The target is a lipocalin-like domain-containing protein from Flavobacterium.

Target sequence: MKYLISIAFLFLTINVKSQNQSKDQIVGDWKVTNVIVKSTDKNKIDLANSFKNSIFSFKPNDYFSFTSAEKSKLIMMVVEQLKNKKWLFEEKSQTIRIGSAKDSYSIMFILPKIENNKASFEIGETEINLELIKI

Starting minibinder sequence: MKKISLFFLKIEIAIKVARRLGFDIDDDDDDDDDDDDDDDDEEDDNVTFMFLYKKISAIMDRIEANGADSLEALLEYLDQ

Backbone model:
């Protein structure tokens, strides 16, 4: 009797975890390898493309950094806006929020989908989708 | 009317202001002449641009603090 209850609880736990991502899956360094943008606006296309080869770094204690080896004016503006920001993960909405307590973590929103060492990041309220690998 | 994140709204405004001031934002790689004029100009141009961007960003922060949708209105004006 008691083993059946334990097995059932274990199955329930496994099923719940398979539906959601956790903060631990996000921690690490992620390099953008591909960019997908559905907009026809040239500025948005150029901004989206500037993310290629950039790195999103999520540390365990809310430290965040964003870096790129490229020196375009577009990516330099992105780097500057994300400088000295932190991150948190809202599990209920499955959303990475980048910012600080002062701005209520509202600088950038990311909807991640992670599968092993590959990810896609949908950048919230844009039309920019990134494909990434964990490095 | 789609909502634009504040992050990208600021970048859009900065692009349009900088183009009106004569900056080449696209950083077009078609300039594959590598070039005949030993050109430090791109580095100096980027330094000048980032100085300008920081000032524009501070102004945009003050505009945003003065009213909802103020930056969206500025973007619409710049698109005329």
């Amino acid at each position: 009797m008691k083993y059946l209850i334990s097995i059932a609880f274990l199955f329930l736990t496994i099923n719940v975890k398979s539906q959601n991502q956790s903060k631990d899956q996000i921690v690490g360094d992620w390099k953008v390898t591909n960019v997908i943008v559905k907009s026809t606006d040239k500025n948005k296309i150029d901004l989206a493309n500037s993310f290629k080869n950039s790195i999103f770094s999520f540390k365990p204690n809310d430290y965040f950094s964003f870096t790129s080896a490229e020196k375009s004016k577009l990516i330099m503006m992105v780097v500057e806006q994300l400088k000295n920001k932190k991150w948190l993960f809202e599990e209920k909405s499955q959303t990475i929020r980048i910012g600080s307590a002062k701005d209520s973590y509202s600088i950038m929103f990311i909807l991640p989908k992670i599968e092993n060492n590959k990810a896609s990041f949908e950048i919230g309220e844009t039309e920019i989708n990134l494909e990434l690998i964990k490095i | 009317m789609k909502k634009i994140s504040l992050f990208f709204l600021k970048i859009e405004i900065a692009i349009k202001v900088a183009r009106r001031l004569g900056f080449d934002i696209d950083d077009d790689d078609d300039d594959d002449d590598d070039d005949d004029d030993d050109d430090d100009d791109e580095e100096d141009d980027n330094v000048t641009f980032m100085f300008l961007y920081k000032k524009i960003s501070a102004i945009m922060d003050r505009i945003e603090a003065n009213g909802a949708d103020s930056l969206e209105a500025l973007l619409e004006y710049l698109d005329q």

All structures and changes in binding described here are a computational model's predictions, not experimental observations.

What does F8S/F49E, one replacement in each of the binder's first two helices, do to the starting design? The predicted effect is strongly negative. Originally Phe8 rests against the target's Leu47, Thr126 and Ile128, and Phe49 against its Lys73 and Met77. The variant cannot be placed reliably, so its contacts are unknown, but small serine and charged glutamate are probably poor substitutes for rings on these largely nonpolar surfaces.

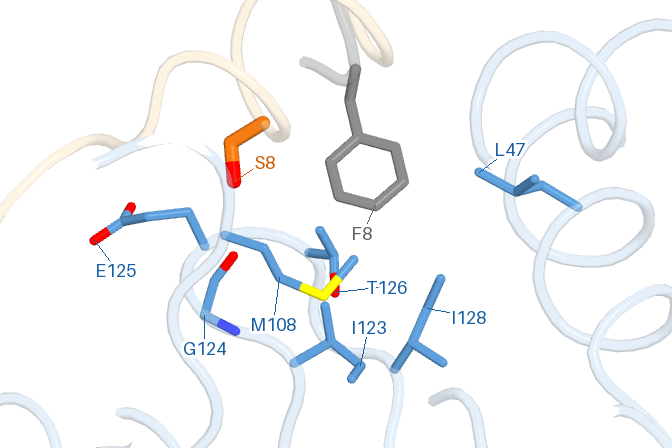
F8S near the target's Leu47, Thr126 and Ile128, with the old side chain in gray, the new one in orange and target residues in blue. These views use one predicted model apiece and draw its polar contacts as dashes; some don't hold up in repeat predictions, and the text doesn't count them.

How does D24N/M50E, in the connecting loop and second helix, compare? It is predicted to bind far worse, with no dependable position on the target. In the starting design, still the current lead, Asp24 hydrogen-bonds through its backbone to the target's Lys73, and Met50 lies against the target's Met76 and Glu80. Asparagine could keep a backbone bond, whereas glutamate would bring negative charge toward Glu80, making M50E the likelier culprit.

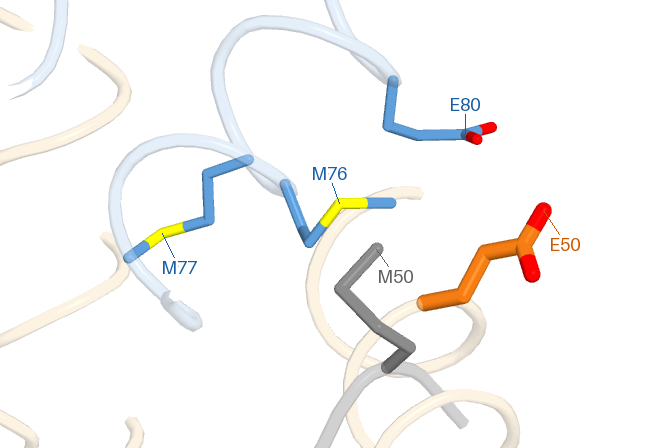
M50E beside the target's Met76, Met77 and Glu80.

What happens with F7Y/E12K in the first helix? The result is expected to be a weaker binder. Phe7 contacts the target's Val78, Gln81 and Met108. Tyr7 adds the target's Ile107 and Ile123, trading a backbone hydrogen bond to Gln81 for one to Ile107. Lys12 removes the like-charge pairing of Glu12 with the target's Asp41 but finds no lasting partner. Meanwhile, the binder's Ile11 loses the target's Leu47, and Met50 loses its Glu80, which may offset the gains. The lead is unchanged.

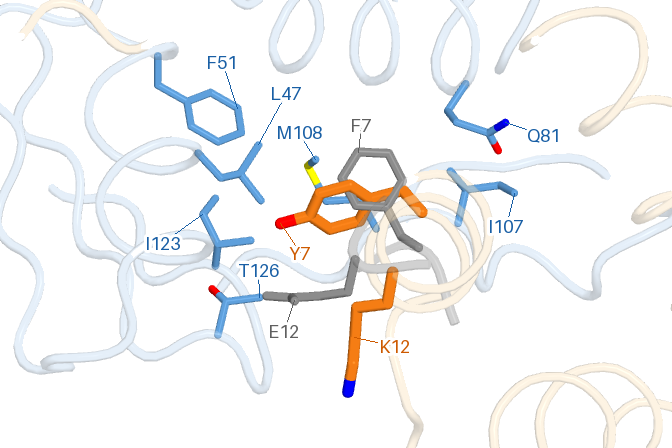
F7Y/E12K, with the target's Gln81, Ile107, Met108 and Ile123 among the residues drawn.

How does the binder fare with F8Y/F49M? It is predicted to bind more weakly, and neither replacement is kept. Tyr8 retains the target's Leu47 and Thr126 and exchanges Ile128 for Lys44. Met49 still reaches the target's Lys73 but, unlike phenylalanine, misses Met77. The binder also loses its Arg19 hydrogen bond to the target's Asn43 and its Asp45 salt bridge to Lys73. A flexible chain may cover this site less well than a ring, although the step does not separate the two changes.

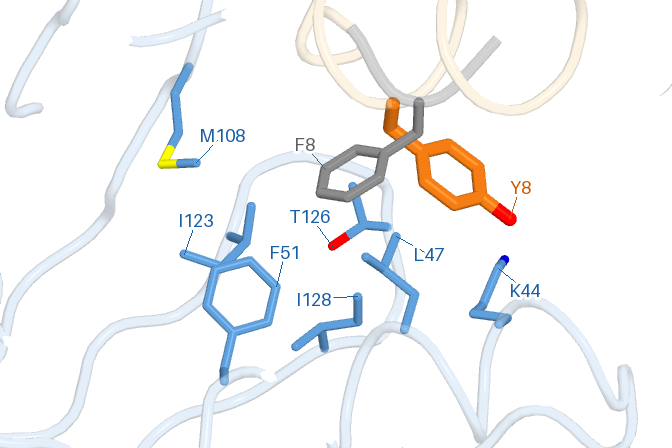
F8Y among the target's Lys44, Leu47, Thr126 and Ile128.

What follows from K3L/F8G, near the binder's N-terminus? The predicted effect is negative. Lys3 only grazes the target's Glu125, and Leu3 does little more, brushing Glu125 and Phe109. Glycine removes the ring at position 8 and with it all lasting contact with the target's Leu47, Thr126 and Ile128. That loss, along with glycine's tendency to loosen a helix, is a plausible cause. The starting design stays ahead.

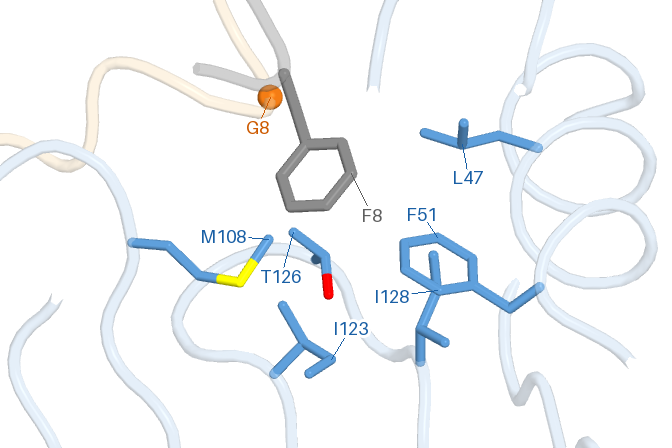
F8G near the target's Leu47, Thr126 and Ile128.

Does N46I/F49W in the second helix make a difference? Predicted binding is about the same, so the lead stands. The binder's Asn46 hydrogen-bonds to the target's Lys73 and the backbone of Lys71, and touches Met76. Ile46 cannot form those side-chain bonds and instead leans on the target's Lys71, Ser72 and Lys73. Trp49 preserves contact with the target's Lys73 and Met77 and adds a hydrogen bond to the Lys73 backbone. Gains and losses may cancel, and a larger aromatic appears to fit at position 49.

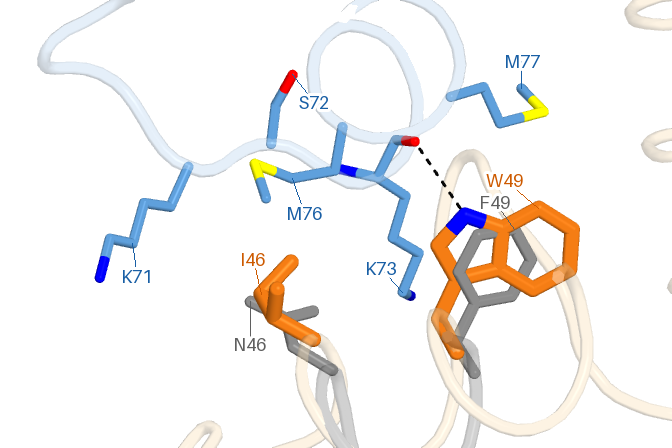
N46I/F49W beside the target's Lys71, Ser72, Lys73, Met76 and Met77.

What is the effect of F7L/I11K, one helical turn apart? The variant is expected to be a much weaker binder, and no trustworthy arrangement emerges. In the current lead, Ile11 sits against the target's Leu47, Met77 and Val78, all hydrophobic. Lysine would put a charge there, which is probably costly, while leucine would offer the target's Val78 and Met108 less surface than Phe7 does.

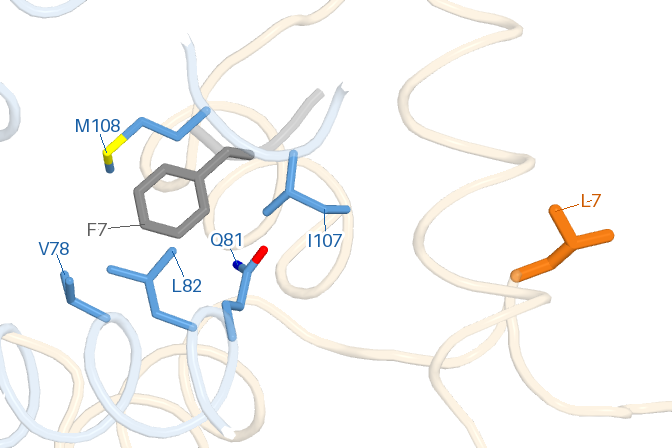
F7L, with the variant overlaid on the earlier design's pose, near the target's Val78, Gln81 and Met108.

Where does F7Y/Y53V leave the design? It is predicted to bind far more weakly, and its placement is uncertain. The lead's Tyr53 lies across the target's Met77 and Glu80 and hydrogen-bonds to Gln81; valine has neither the reach nor the hydroxyl for this. Tyr7 gave a milder setback alongside E12K, which casts suspicion on Y53V without isolating it.

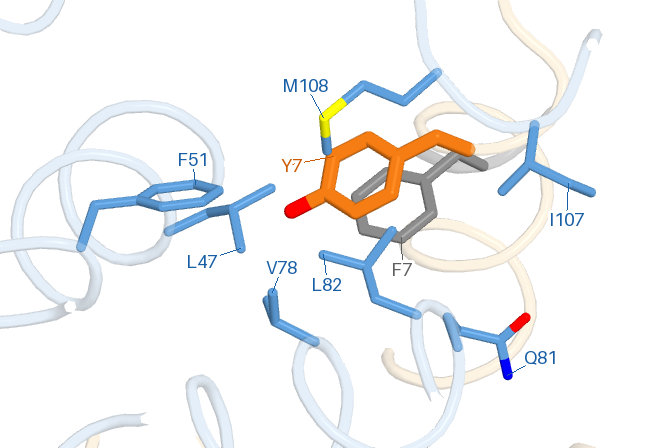
F7Y near the target's Val78, Gln81, Ile107 and Met108.

And if the second helix receives F49D/Y53H? The predicted effect is strongly negative, and the model cannot settle on a bound structure. Both original rings contact the target's Met77. Aspartate is short and charged, and histidine is smaller and more polar than tyrosine, so the pair probably strips away much of the nonpolar cover over that methionine.

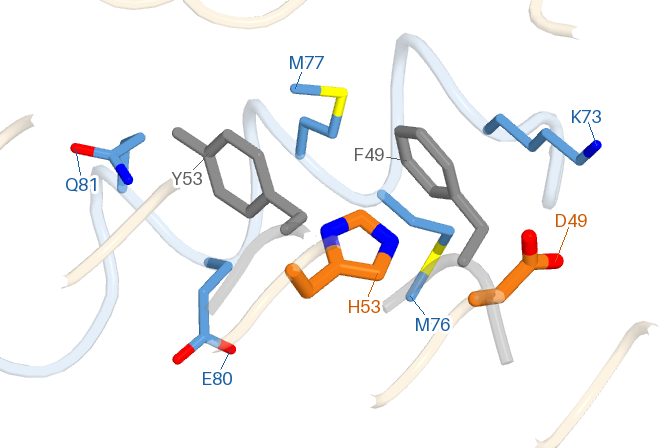
F49D/Y53H facing the target's Lys73, Met77, Glu80 and Gln81.

What does N46H/K54Y bring to the same helix? This design is predicted to bind worse and is set aside. His46 keeps the hydrogen bond to the backbone of the target's Lys71 and the contact with Met76, but only presses against Lys73 where asparagine hydrogen-bonds to it. Tyr54 touches the target's Glu80 as Lys54 does, without the complementary positive charge. Weaker polar pairing at either site could be responsible.

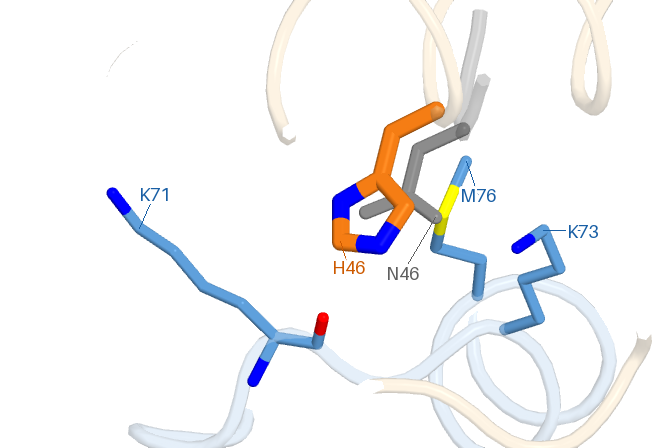
N46H beside the target's Lys71, Lys73 and Met76.

How does E12Q/F49M turn out? It is expected to be a weaker binder than the current lead. Gln12 removes the negative charge near the target's Asp41 but makes no lasting contact, and Met49 again holds the target's Lys73 without Met77. The binder shifts, gaining backbone bonds near its N-terminus while Ile25 loses the target's Leu74 and Asn46 loses its bond to the target's Lys71. Both designs with Met49 fall behind, consistent with a preference for a ring there.

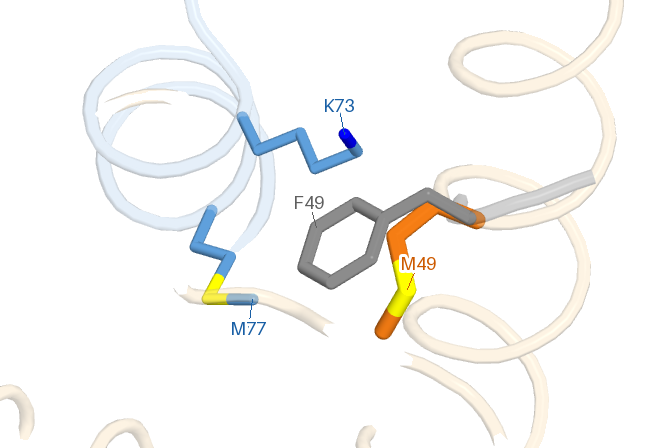
F49M next to the target's Lys73 and Met77.

What comes of K3R/F8Y? It is predicted to bind more tightly and becomes the current lead. Where Lys3 only skims the target's Glu125, Arg3 lies against its Phe109, despite approaching the like-charged Arg97. Tyr8 keeps a ring on the target's Leu47 and Thr126, swaps Ile128 for Lys44, and hydrogen-bonds to Asp41. Since F8Y also appears in a losing pair with F49M, its value may depend on its companions, and neither replacement can take sole credit.

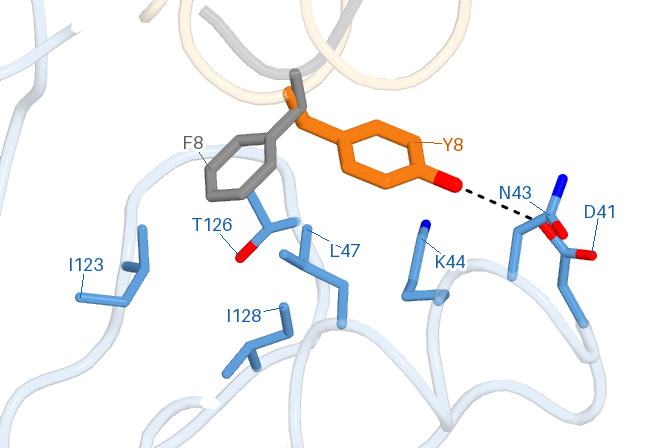
F8Y among the target's Asp41, Lys44, Leu47 and Thr126.

What does S5P/A18L do on this background? The predicted effect is positive, and both replacements are carried forward. Ser5, just before the first helix, hydrogen-bonds to the backbone of the target's Ile107 and touches Phe109. Pro5 gives up that bond and nestles against the target's Phe109, Glu125 and Thr126. The binder's Leu6 now forms backbone-to-backbone hydrogen bonds with the target's Ser106 and Ile107, while Phe7 loses its contact with Val78 and its bond to Gln81. Proline's rigidity may help position this segment. Residue 18 has no lasting target contact before or after, so any contribution from it is probably indirect.

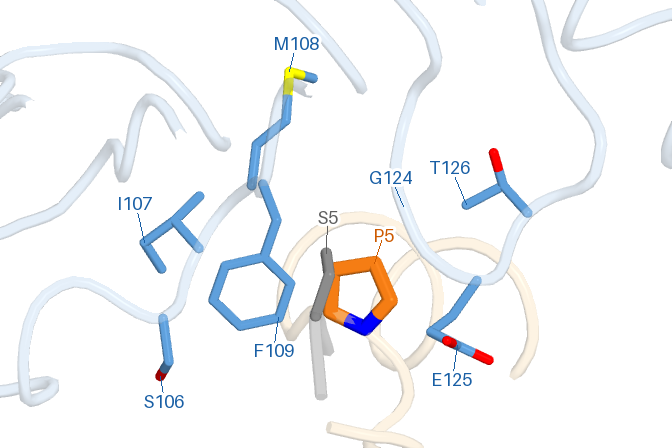
S5P near the target's Ile107, Phe109, Glu125 and Thr126.

Does M1S/I11F alter the picture? Predicted binding is essentially unchanged, and the lead is retained. Neither residue at position 1 engages the target. Phe11 keeps the target's Leu47 and Met77, exchanging the Val78 and Gln81 contacts of isoleucine for Asn43 and Leu74. The binder's Ile15 and Ile25 both lose Leu74, so the larger hydrophobic group seems to redistribute contact more than add to it.

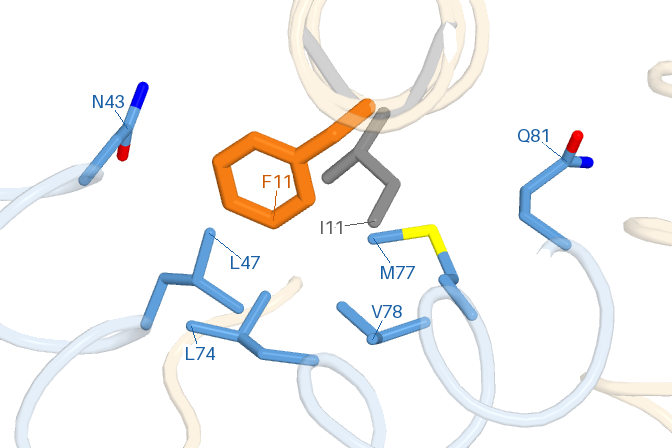
I11F among the target's Asn43, Leu47, Leu74, Met77 and Val78.

How does P5M/F49V compare with the current lead? It is predicted to bind much worse. Met5 keeps the target's Phe109 but moves from Glu125 and Thr126 to Met108, Ile123 and Gly124. Val49 reaches the target's Lys73 but not Met77, which the binder's Ile15 also loses, and Phe7 parts from the target's Phe51. Less cover over Met77 and the loss of proline's constraint may both matter.

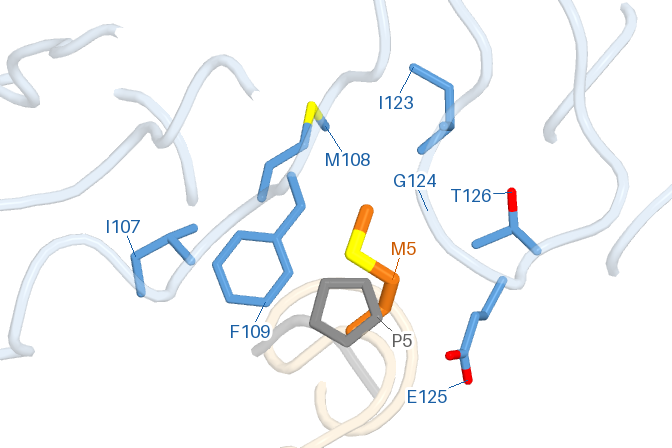
P5M beside the target's Met108, Phe109, Ile123 and Gly124.

What happens when L6F/D45F introduces two phenylalanines? The design is expected to be a far weaker binder. Leu6 has both close contact and backbone hydrogen bonds with the target's Ser106 and Ile107; Phe6 retains only contact with Ser106. The binder's Phe45 touches the target's Lys73 but cannot reproduce the salt bridge of Asp45. The added nonpolar bulk apparently fails to make up for the polar links lost at both sites.

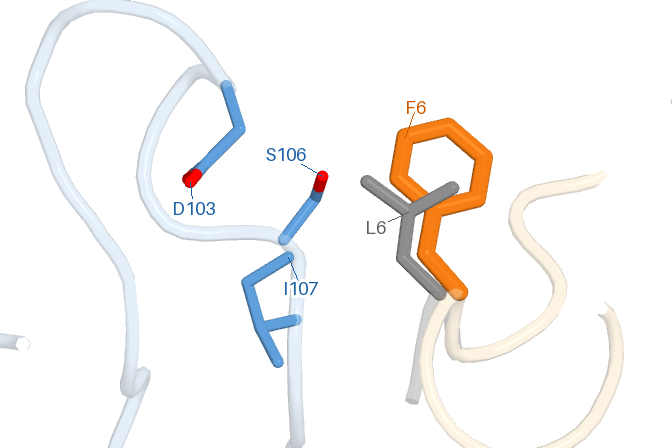
L6F near the target's Asp103, Ser106 and Ile107.

What about L6N/S57Y? This variant is predicted to bind more weakly and is not kept. Asn6 only brushes the target's Gln81, Ser106 and Ile107, and the backbone bonds of Leu6 disappear. Tyr57, in the second helix, rests on the target's Gln81 without the hydrogen bond that Ser57 makes. As with Phe6, the binder's Pro5 loses the target's Phe109 and Phe7 loses its Phe51, suggesting that leucine helps seat the whole segment.

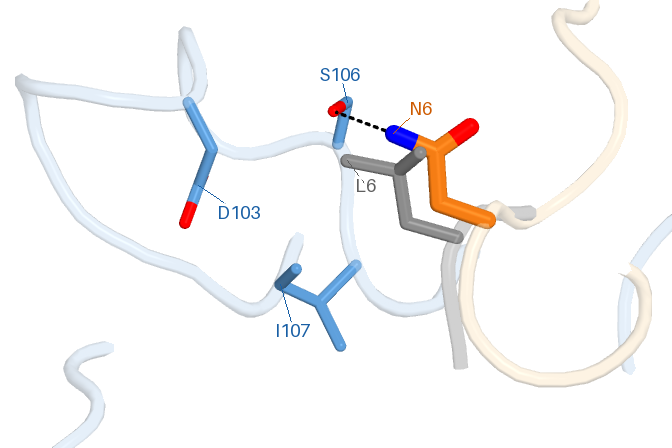
L6N beside the target's Asp103, Ser106 and Ile107.

How does the first helix respond to L6A/K10I? The predicted effect is strongly negative, leaving no reliable model of the complex. Alanine would shorten the side chain that lies against the target's Ser106 and Ile107, while isoleucine would put a branched, nonpolar group where Lys10 meets the target's Gln81. Either could hurt, though the result fits the other setbacks involving position 6.

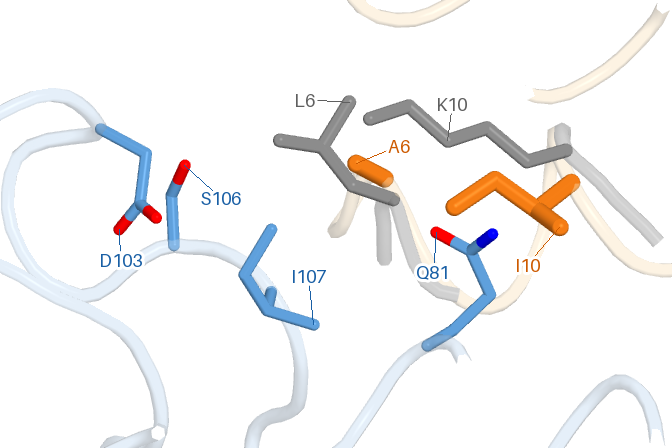
L6A/K10I near the target's Gln81, Ser106 and Ile107.

What results from A14G/D26N, in the first helix and connecting loop? It is predicted to bind better and takes over as the current lead. Ala14 makes only glancing contact with the target's Met77, and Gly14 makes none that lasts. Asp26 forms a salt bridge with the target's Lys42 but also sits near the like-charged Asp46. Neutral Asn26 gives up the bridge and hydrogen-bonds to that aspartate. Elsewhere, the binder's Asn46 gains a hydrogen bond to the target's Lys73, and Met50 loses contact with Glu80. Turning repulsion into a hydrogen bond is a plausible explanation, although glycine's share is unknown.

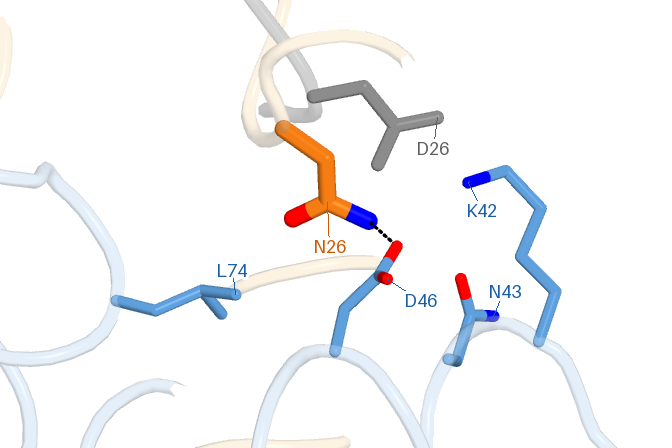
D26N among the target's Lys42, Asn43, Asp46 and Leu74.

This design is the best overall. It carries K3R/S5P/F8Y/A14G/A18L/D26N, has a confidently modelled interface, and is predicted to bind far more tightly than the starting design.

Final sequence: MKRIPLFYLKIEIGIKVLRRLGFDINDDDDDDDDDDDDDDDEEDDNVTFMFLYKKISAIMDRIEANGADSLEALLEYLDQ

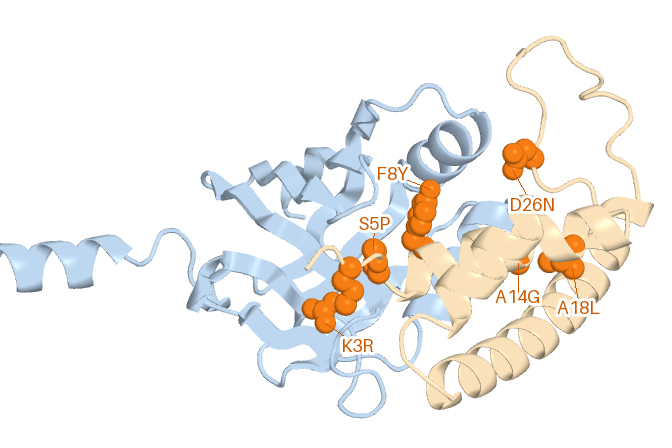
The whole final complex, with the target in pale blue, the binder in pale orange and the side chains that differ from the start as orange spheres.

For this target, the predictions favor a hydrophobic face spread over two binder helices, though paired replacements leave individual contributions uncertain. At the start of the first helix, they favor Pro5 against the target's Phe109, Leu6 with its backbone bonded to Ser106 and Ile107, and Phe7 against Phe51, Met108 and Ile123. Binder position 8 suits an aromatic ring on the target's Leu47 and Thr126, and position 11 a hydrophobic group on Leu47 and Met77. In the second helix, an aromatic at 49 and tyrosine at 53 cover the target's Met77, with Met50 on its Met76.

Around this core, the predictions favor matched polar partners: the binder's neutral Asn26 for the target's Asp46, its Asp45 and Asn46 for the target's Lys73, and its Tyr53 and Ser57 for the target's Gln81. They argue against putting charges at binder positions 11, 49 or 50, removing the rings at 7, 8, 49 or 53, replacing Leu6, and trading salt bridges or hydrogen bonds for bulk alone.